# Mutations in a nanobody designed against an ArsR-family regulator

The starting design was a 118-residue nanobody (VHH) modelled against a largely helical surface of an ArsR-family DNA-binding transcriptional regulator from Sphingomonas. All structures and binding effects came from computation, not experiment.

Target sequence: MTKHRHQLAALDSDFLKVLAGRTRIMLLWELYEGEKSVGDVAKAINIQDTAASQQLSILKAAGLVSTRREGQRTFYSLVNEDARQLLAAVREMTMKSEAEAVE

Starting nanobody: QVQLVESGGGLVQAGGSLRLSCAASGSTLSDYSNGWYRQAPGKERELVAAILYDVALTYYADSVKGRFTISRDNAKNTVYLQMNSLKPEDTAVYYCAAYDDTGHGGYWGQGTQVTVSS

This is the structural model for those sequences.
Amino acid sequence: MTKHRHQLAALDSDFLKVLAGRTRIMLLWELYEGEKSVGDVAKAINIQDTAASQQLSILKAAGLVSTRREGQRTFYSLVNEDARQLLAAVREMTMKSEAEAVE
Amino acid sequence: QVQLVESGGGLVQAGGSLRLSCAASGSTLSDYSNGWYRQAPGKERELVAAILYDVALTYYADSVKGRFTISRDNAKNTVYLQMNSLKPEDTAVYYCAAYDDTGHGGYWGQGTQVTVSS
Repeated sequence: MTKHRHQLAALDSDFLKVLAGRTRIMLLWELYEGEKSVGDVAKAINIQDTAASQQLSILKAAGLVSTRREGQRTFYSLVNEDARQLLAAVREMTMKSEAEAVE
Repeated sequence: QVQLVESGGGLVQAGGSLRLSCAASGSTLSDYSNGWYRQAPGKERELVAAILYDVALTYYADSVKGRFTISRDNAKNTVYLQMNSLKPEDTAVYYCAAYDDTGHGGYWGQGTQVTVSS
């Protein structure tokens, strides 16, 4: 029991560290509603294509996104359900906090 | 301005090993996320291995997991890629990369050719 909790906590820490990158979480938000090409997602968050490509490659290696080719373009999509659920929860908490601050 | 210079590429027999080096100047590599990418003829550049900036997490492409190891020597300001059990499919130009977490300063080396013969 305790041994399994330590193993799960280590996995949760690695998962959270991957999501904690500023650029990586912004990319995941852009992919939340659907797939985008590297160029489109980079434009959406106003970063260089090479920066977006590098970070998306890390997210793919970490199992959070997947790719699909169409012609010479590569599209990324958010496929990790734990990441989707965490992003949704974070957005909900942020929206509550902002609404309270306005009032 | 960060400059990255790769070395250590060459021709090697299948099953052999190579160690790539990426020496950096103009900045400290440990302030960045570091990675190795490769591009085979007719293919897109793909991630091989990465070290996430300040947390020492490493990631590997499935095709190289267990065979390749990324490491960094901060005293030498150098990132390495140890490549063992090389396969012809590993033939590509290998690029070193460094990125900060703001998304504005991606740096690439010029690349080093790795050719694995059967």

Residues were numbered sequentially along each chain, not by an antibody scheme. The binder's CDR2 loop lay across target Asp14, Lys17, Val18, Ile58, Ala61 and Ala62, while CDR3 reached target Thr23 and Gln54. In the binder's framework, Tyr37 met target Gln54 and Ser57, Leu47 met target Ser57 and Ile58, and Glu44 met target Arg69 and Thr74. Each step mutated the current lead, the best design up to that point.

## Step 1: L52F

Binder Leu52, in CDR2, rested against target Ile58. With L52F, the predicted association deteriorated, and the mutation was dropped. The variant had no reliable pose; the rigid ring may have fitted this spot less well than leucine.

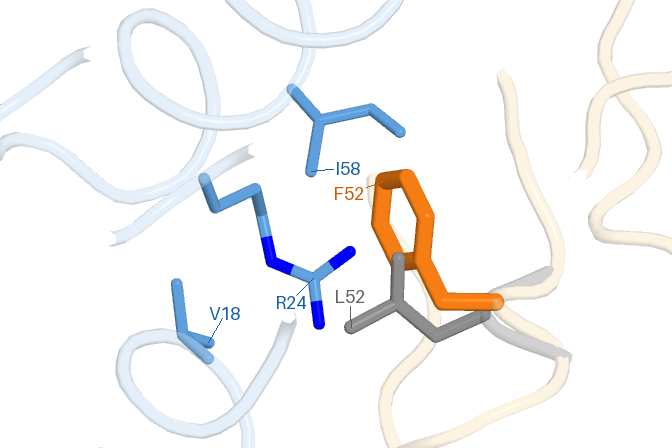
L52F overlaid on the earlier pose, with the old side chain gray, the new one orange, and target Val18, Arg24 and Ile58 blue. Throughout, dashed lines are the polar contacts of just the one model drawn; the text follows the consensus of the predictions, so the two can differ.

## Step 2: Y59V+Y99N+D101E

Binder Tyr59 in CDR2 contacted target Val18, Ala61 and Ala62. In CDR3, Tyr99 lay against target Gln54, and Asp101 made a backbone hydrogen bond to target Thr23. Together, the mutations produced a large gain in predicted binding, and the variant became the current lead.

Val59 retained target Ala61. Asn99 hydrogen-bonded to target Gln54, Gln55 and the Ala51 backbone, while Glu101 added a salt bridge to target Arg24 and a hydrogen bond to Gln55. Binder Ala50, Asp54 and Gly103 also engaged target Ile58, Arg24 and Gln48, respectively. A compact amide and a longer acid plausibly suited this polar patch, though no mutation was tested alone.

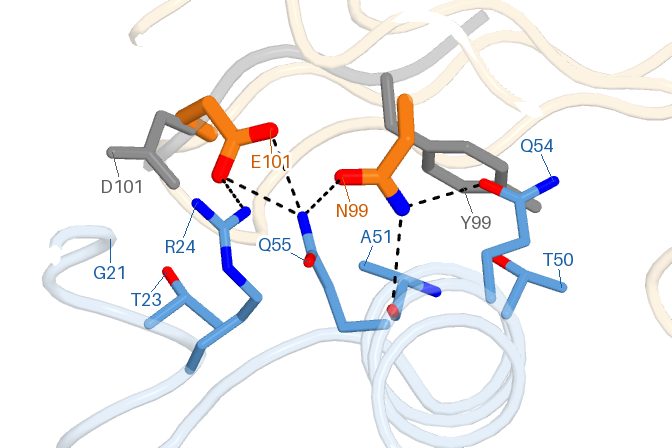
Y99N and D101E among target Thr23, Arg24, Ala51, Gln54 and Gln55.

## Step 3: L52G+T102Y+H104T

Binder Leu52 contacted target Ile58. In CDR3, Thr102 grazed target Thr23 and Ile47, and His104 made a backbone hydrogen bond to target Gln48. The combination disfavored modelled binding and was discarded.

Thr104 kept the backbone bond and Tyr102 reached target Arg22, but Gly52 had no lasting contact, and the salt bridges to target Arg24 disappeared. These losses probably outweighed the new packing.

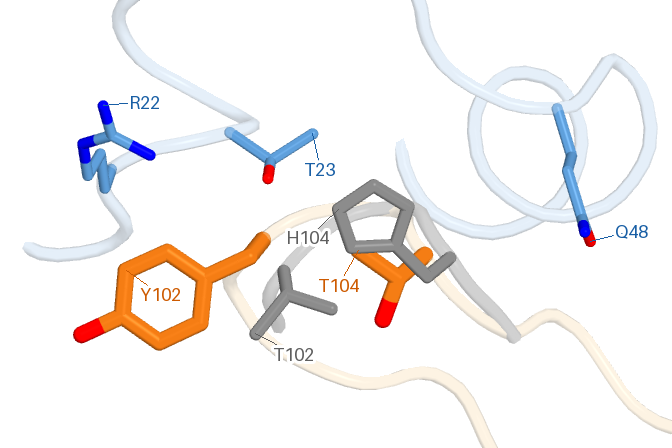
T102Y and H104T beside target Arg22, Thr23 and Gln48.

## Step 4: G106D

The backbone of binder Gly106, in CDR3, hydrogen-bonded to target Gln48 and Thr50. With G106D, the computed association deteriorated sharply, and the current lead stood. No dependable pose emerged. A backbone lying so close to the target may have left no room for a side chain.

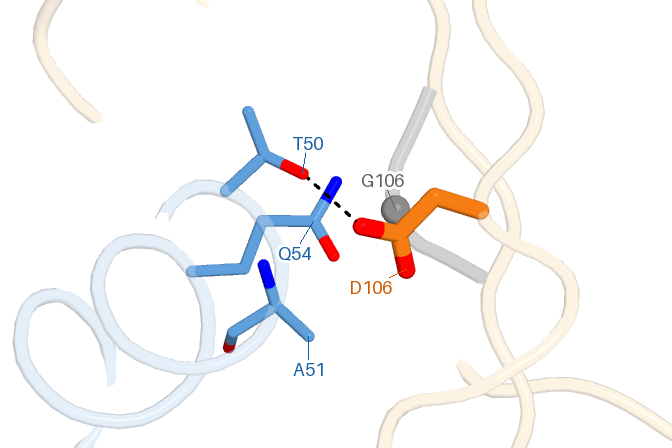
G106D near target Thr50, Ala51 and Gln54.

## Step 5: V59P

Binder Val59 touched target Ala61. Introduced into the current lead, V59P produced a loss in predicted binding and was not kept.

The pose shifted, placing Pro59 against target Ser57 and Ile58. Binder Leu47 and Leu57 left target Ile58 and Lys17, respectively, and binder Asn99 traded its hydrogen bond to target Ala51 for packing. Proline, which constrains the backbone and lacks an amide hydrogen, may have distorted the end of CDR2.

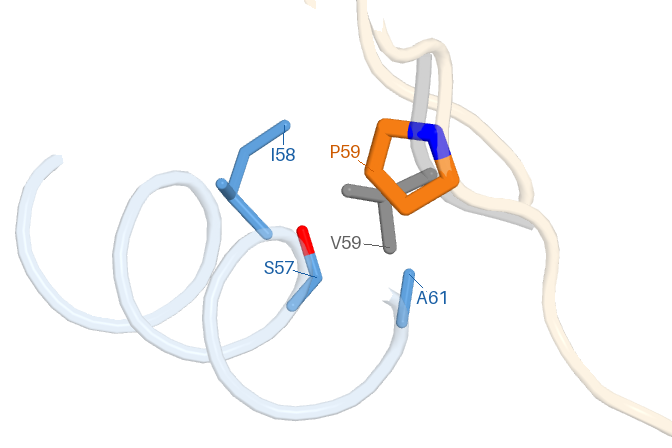
V59P with target Ser57, Ile58 and Ala61, the old binder overlaid on the new pose.

## Step 6: D100S+H104S

In CDR3, Asp100 had no persistent target contact, and the His104 backbone bonded to target Gln48. The pair had a roughly neutral influence on predicted binding and was not adopted.

Ser100 and Ser104 only brushed target Gln55 and Gln48, respectively, and binder Glu101 lost its hydrogen bond to target Gln55. That bond and both replaced side chains therefore seemed dispensable.

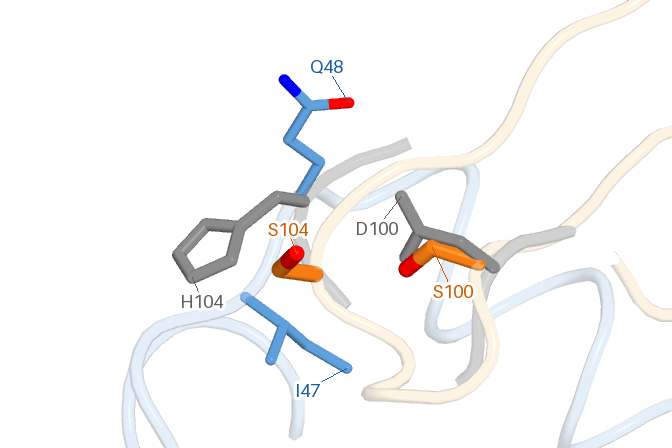
D100S and H104S with target Ile47 and Gln48.

## Step 7: L52W

Binder Leu52 still lay against target Ile58. With L52W, the modelled association deteriorated greatly, so leucine stayed.

Trp52 contacted target Arg24 as well as Ile58, but binder Gly103 and Gly106 lost their backbone bonds to target Gln48. The bulky indole apparently bought local contact at the cost of unseating CDR3.

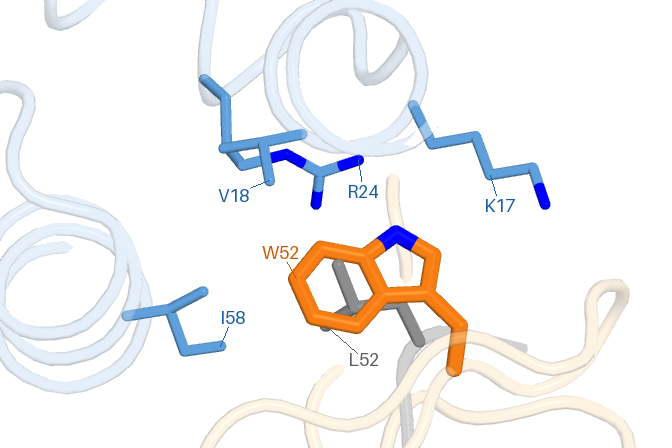
L52W among target Lys17, Val18, Arg24 and Ile58.

## Step 8: L52K+G106N

Binder Leu52 covered target Ile58, and the binder's Gly106 backbone bonded to target Gln48 and Thr50. The mutations produced a large loss in computed binding and were rejected.

The variant could not be placed with confidence. A charge beside a hydrophobic residue, crowding at position 106, or both could have been responsible.

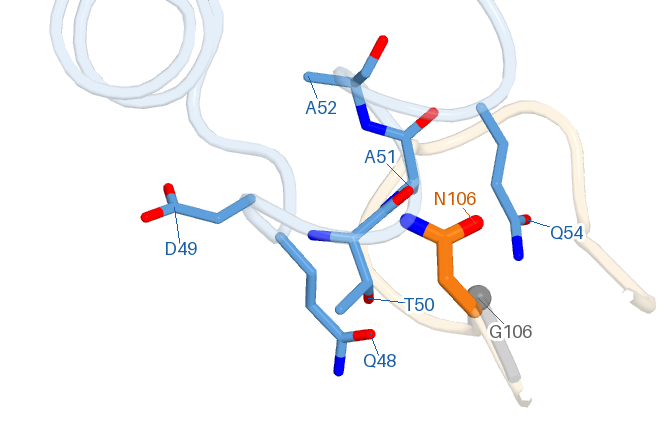
G106N overlaid on the earlier pose, near target Gln48, Thr50, Ala51 and Gln54.

## Step 9: V55G+A56G+G106D

In CDR2, Val55 rested on target Lys17 and Ala56 skimmed it; in CDR3, Gly106 bonded to target Gln48 and Thr50. This set strongly disfavored predicted binding and was dropped.

The pose was uncertain. G106D had been very damaging alone and could account for the result, leaving the effect of the new glycines unknown.

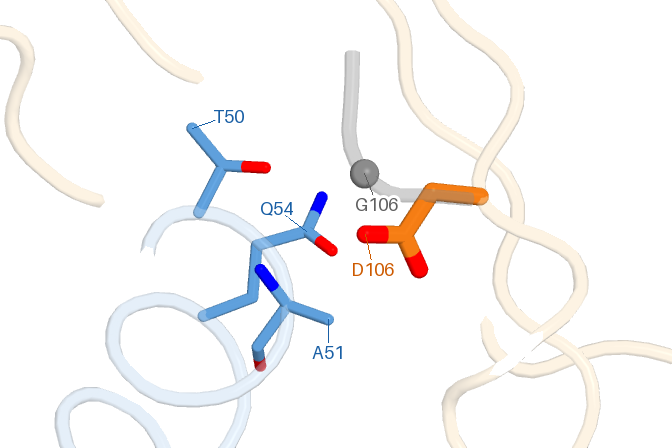
G106D in the triple mutant, with target Thr50, Ala51 and Gln54.

## Step 10: V55W+E101L+G103L

Binder Val55 touched target Lys17, binder Glu101 engaged target Thr23, Arg24 and Gln55, and binder Gly103 paired backbone to backbone with target Gln48. With these mutations, the expected association deteriorated severely, and the current lead was retained.

No trustworthy pose was obtained. Leucine could not replace the glutamate's polar bonds, and added bulk may have crowded either loop, but the effects were not separable.

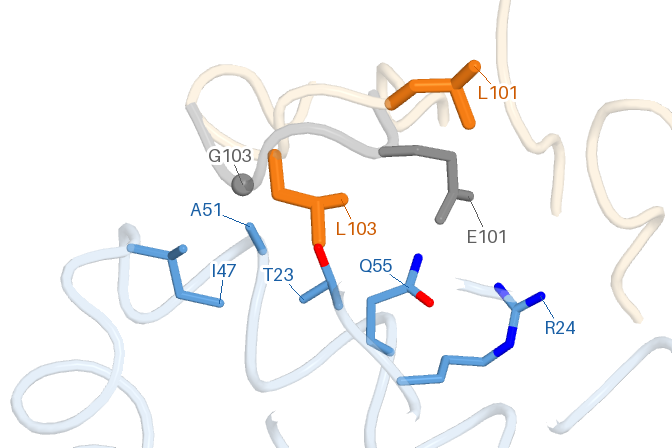
E101L and G103L near target Thr23, Arg24, Ile47 and Gln55.

## Step 11: A97Y

Binder Ala97, at the base of CDR3, made only glancing contact with target Gln54. A97Y produced a large loss in predicted binding and was discarded.

Tyr97 pressed against target Gln54, but binder Tyr37 lost its hydrogen bond to that residue's backbone, and binder Asn99 lost those to target Ala51 and Gln55. The ring probably acted as a wedge between the surfaces.

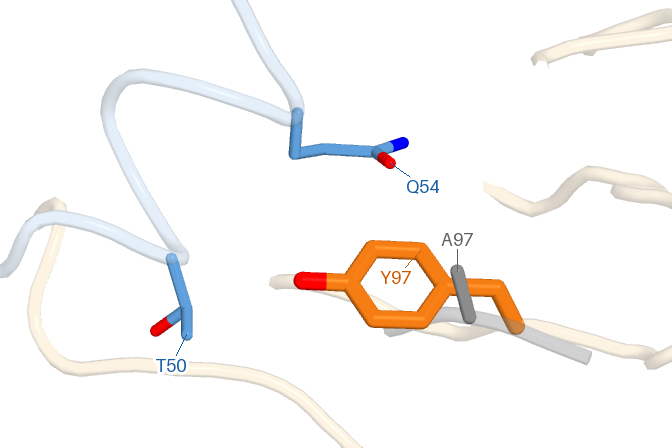
A97Y beside target Thr50 and Gln54.

## Step 12: V55T+V59E+E101V

Binder Val55 and Val59 contacted target Lys17 and Ala61, respectively, and binder Glu101 bonded to target Thr23, Arg24 and Gln55. The combination heavily disfavored modelled binding and was not carried forward.

With no reliable pose, the cause remained open. Polar groups replaced nonpolar contacts in CDR2 while CDR3 lost an acid, and either change may have mattered.

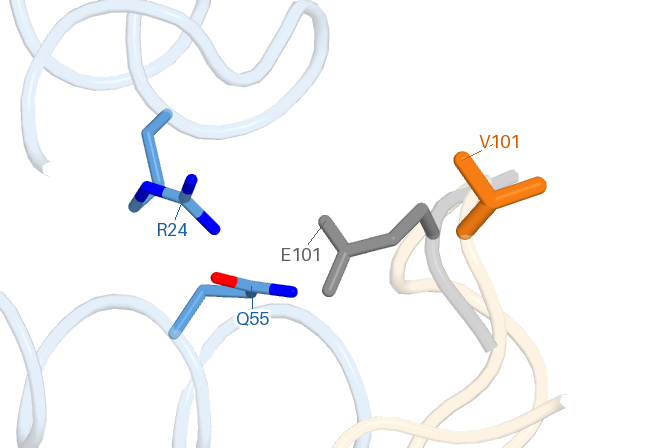
E101V overlaid on the earlier pose, with target Arg24 and Gln55.

## Step 13: D54I

Binder Asp54, in CDR2, formed a salt bridge with target Arg24. With D54I, the predicted association held about level, and the current lead was unchanged.

Ile54 found no stable partner, while binder Ala50 left target Ile58 and binder Gly106 lost its bond to target Gln48. The bridge seemed to add little, perhaps because binder Glu101 also paired with that arginine.

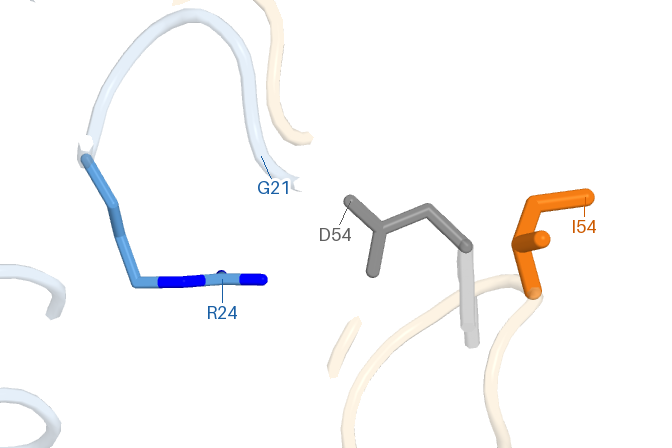
D54I near target Gly21 and Arg24.

## Step 14: V59Y+H104R

Binder Val59, here returned to its original tyrosine, touched target Ala61, and the binder's His104 backbone bonded to target Gln48. The pair produced a gain in computed binding and became the current lead.

The pose shifted, with Tyr59 against target Ser57 and Arg104 against target Asn46. Binder Tyr37 moved from target Gln54 and Ser57 to Thr50, and binder Ser33 gained a hydrogen bond to target Gln54. The benefit may have come from this reseating along the helix, and could not be assigned to either mutation.

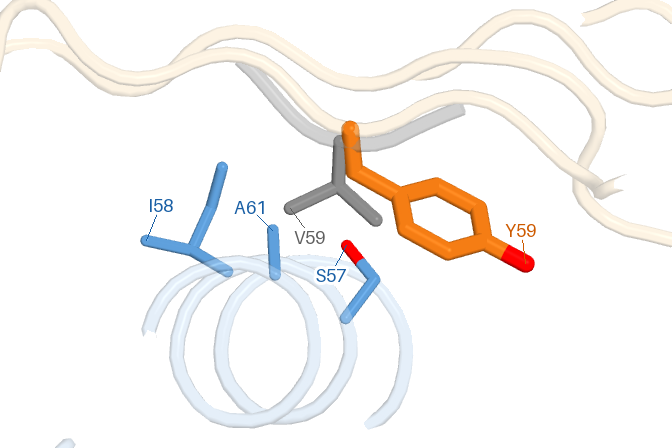
V59Y with target Ser57, Ile58 and Ala61, the old binder overlaid on the new pose.

## Step 15: S33G

Binder Ser33, in CDR1, now hydrogen-bonded to target Gln54. S33G favored predicted binding and was carried forward.

Gly33 only grazed that glutamine, so the contacts did not explain the gain. Removing the side chain may have eased a tight fit.

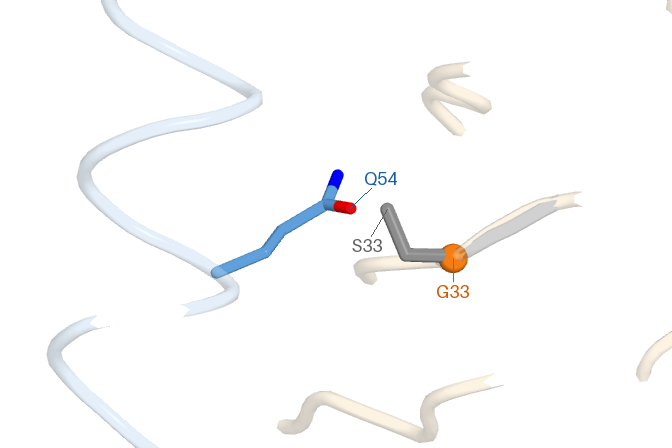
S33G beside target Gln54.

## Step 16: G33H+D54E+V55M

Binder Gly33 lay just within reach of target Gln54, while binder Asp54 and Val55 engaged target Arg24 and Lys17, respectively. With these mutations, the modelled association deteriorated steeply, and the current lead stood.

No pose was well defined. Every replacement was larger than the original, so crowding was plausible, though its site was unclear.

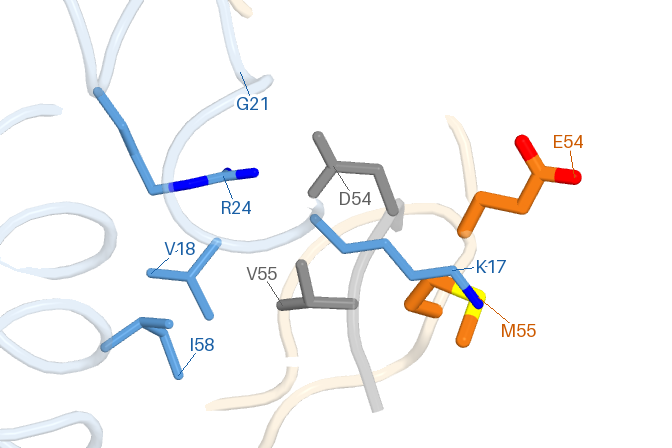
D54E and V55M overlaid on the earlier pose, near target Lys17, Val18 and Arg24.

## Step 17: N34I

Binder Asn34, in CDR1, lightly touched target Gln54. N34I produced a gain in predicted binding, and the variant became the current lead.

Ile34 remained marginal to the interface. However, binder Tyr53 gained a hydrogen bond to target Gln55, and binder Ala97 met target Thr50 and bonded through its backbone to target Gln54, which binder Ala50 no longer touched. The isoleucine probably acted indirectly, by adjusting the neighboring loops.

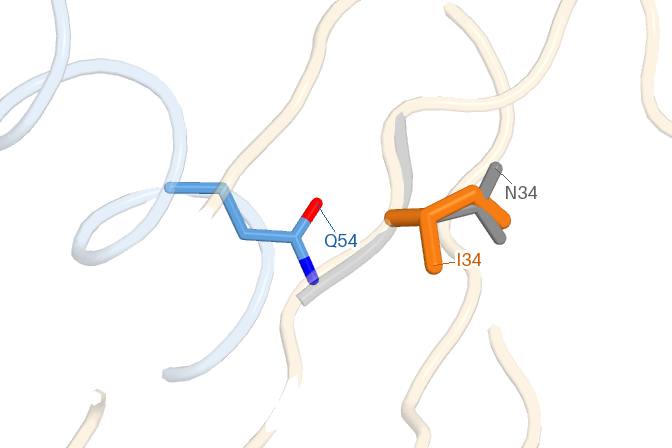
N34I near target Gln54.

## Step 18: D54V+N99Y

Binder Asp54 paired with target Arg24, and binder Asn99 hydrogen-bonded to target Gln48, Thr50, Gln54 and the Ala51 backbone. The mutations strongly disfavored computed binding and were rejected.

The variant lacked a credible pose. Disruption of the Asn99 network seemed the likelier cause, since D54I had been tolerated, although that was before the pose shifted.

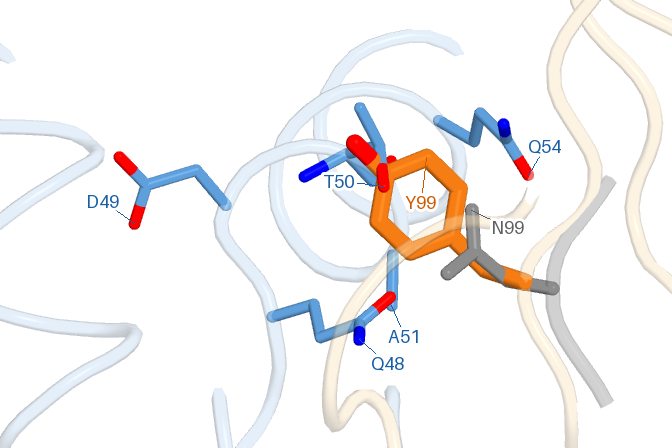
N99Y overlaid on the earlier pose, among target Gln48, Thr50, Ala51 and Gln54.

## Final design: S33G+N34I+Y99N+D101E+H104R

The best design came from step 17. Its interface was modelled with confidence, and its predicted binding was far better than that of the starting nanobody.

Final sequence: QVQLVESGGGLVQAGGSLRLSCAASGSTLSDYGIGWYRQAPGKERELVAAILYDVALTYYADSVKGRFTISRDNAKNTVYLQMNSLKPEDTAVYYCAANDETGRGGYWGQGTQVTVSS

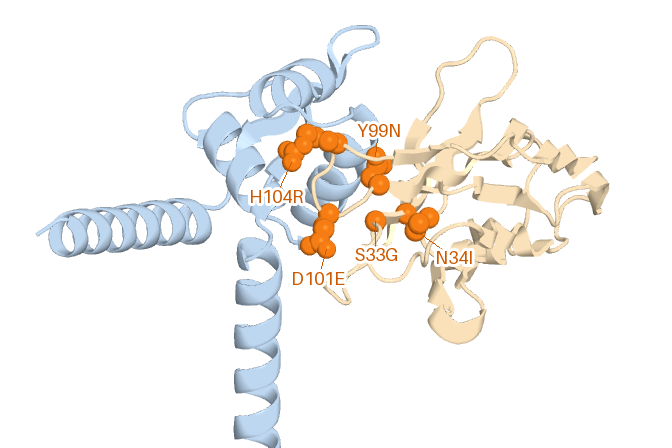
The final complex, with the target pale blue, the binder pale orange, and side chains that differ from the start as orange spheres.

## What the predictions favored

The predictions favored a close fit along the target helix from Thr50 to Ala62. At its polar end, they preferred a compact hydrogen-bonding side chain at binder position 99, where asparagine linked target Gln48, Thr50, Ala51 and Gln54. Small binder residues nearby (Gly33, Ala97, Gly106 and, less certainly, Gly103) appeared to permit that approach, with Ile34 helping indirectly. Framework Tyr37 and Trp108 covered target Thr50, and binder Tyr53 bonded to target Gln55.

Toward the hydrophobic end, binder Leu52 against target Ile58 outperformed every variant that replaced it. Binder Val55 and Leu57 supplied nonpolar contact with target Lys17 and Val18, and with Ala61 and Ala62, respectively. Binder Tyr59 and Arg104 were favored as a pair. An acid near target Arg24 accompanied every improvement, although binder Asp54 was replaceable in an earlier pose, and binder Glu101 ultimately kept only its backbone bond to target Thr23.

The predictions argued against aromatic bulk at binder positions 52 and 97, proline at 59, side chains at 106, and combinations that made 101 hydrophobic. Added local contact did not pay when it cost the hydrogen bonds holding CDR3 against the target.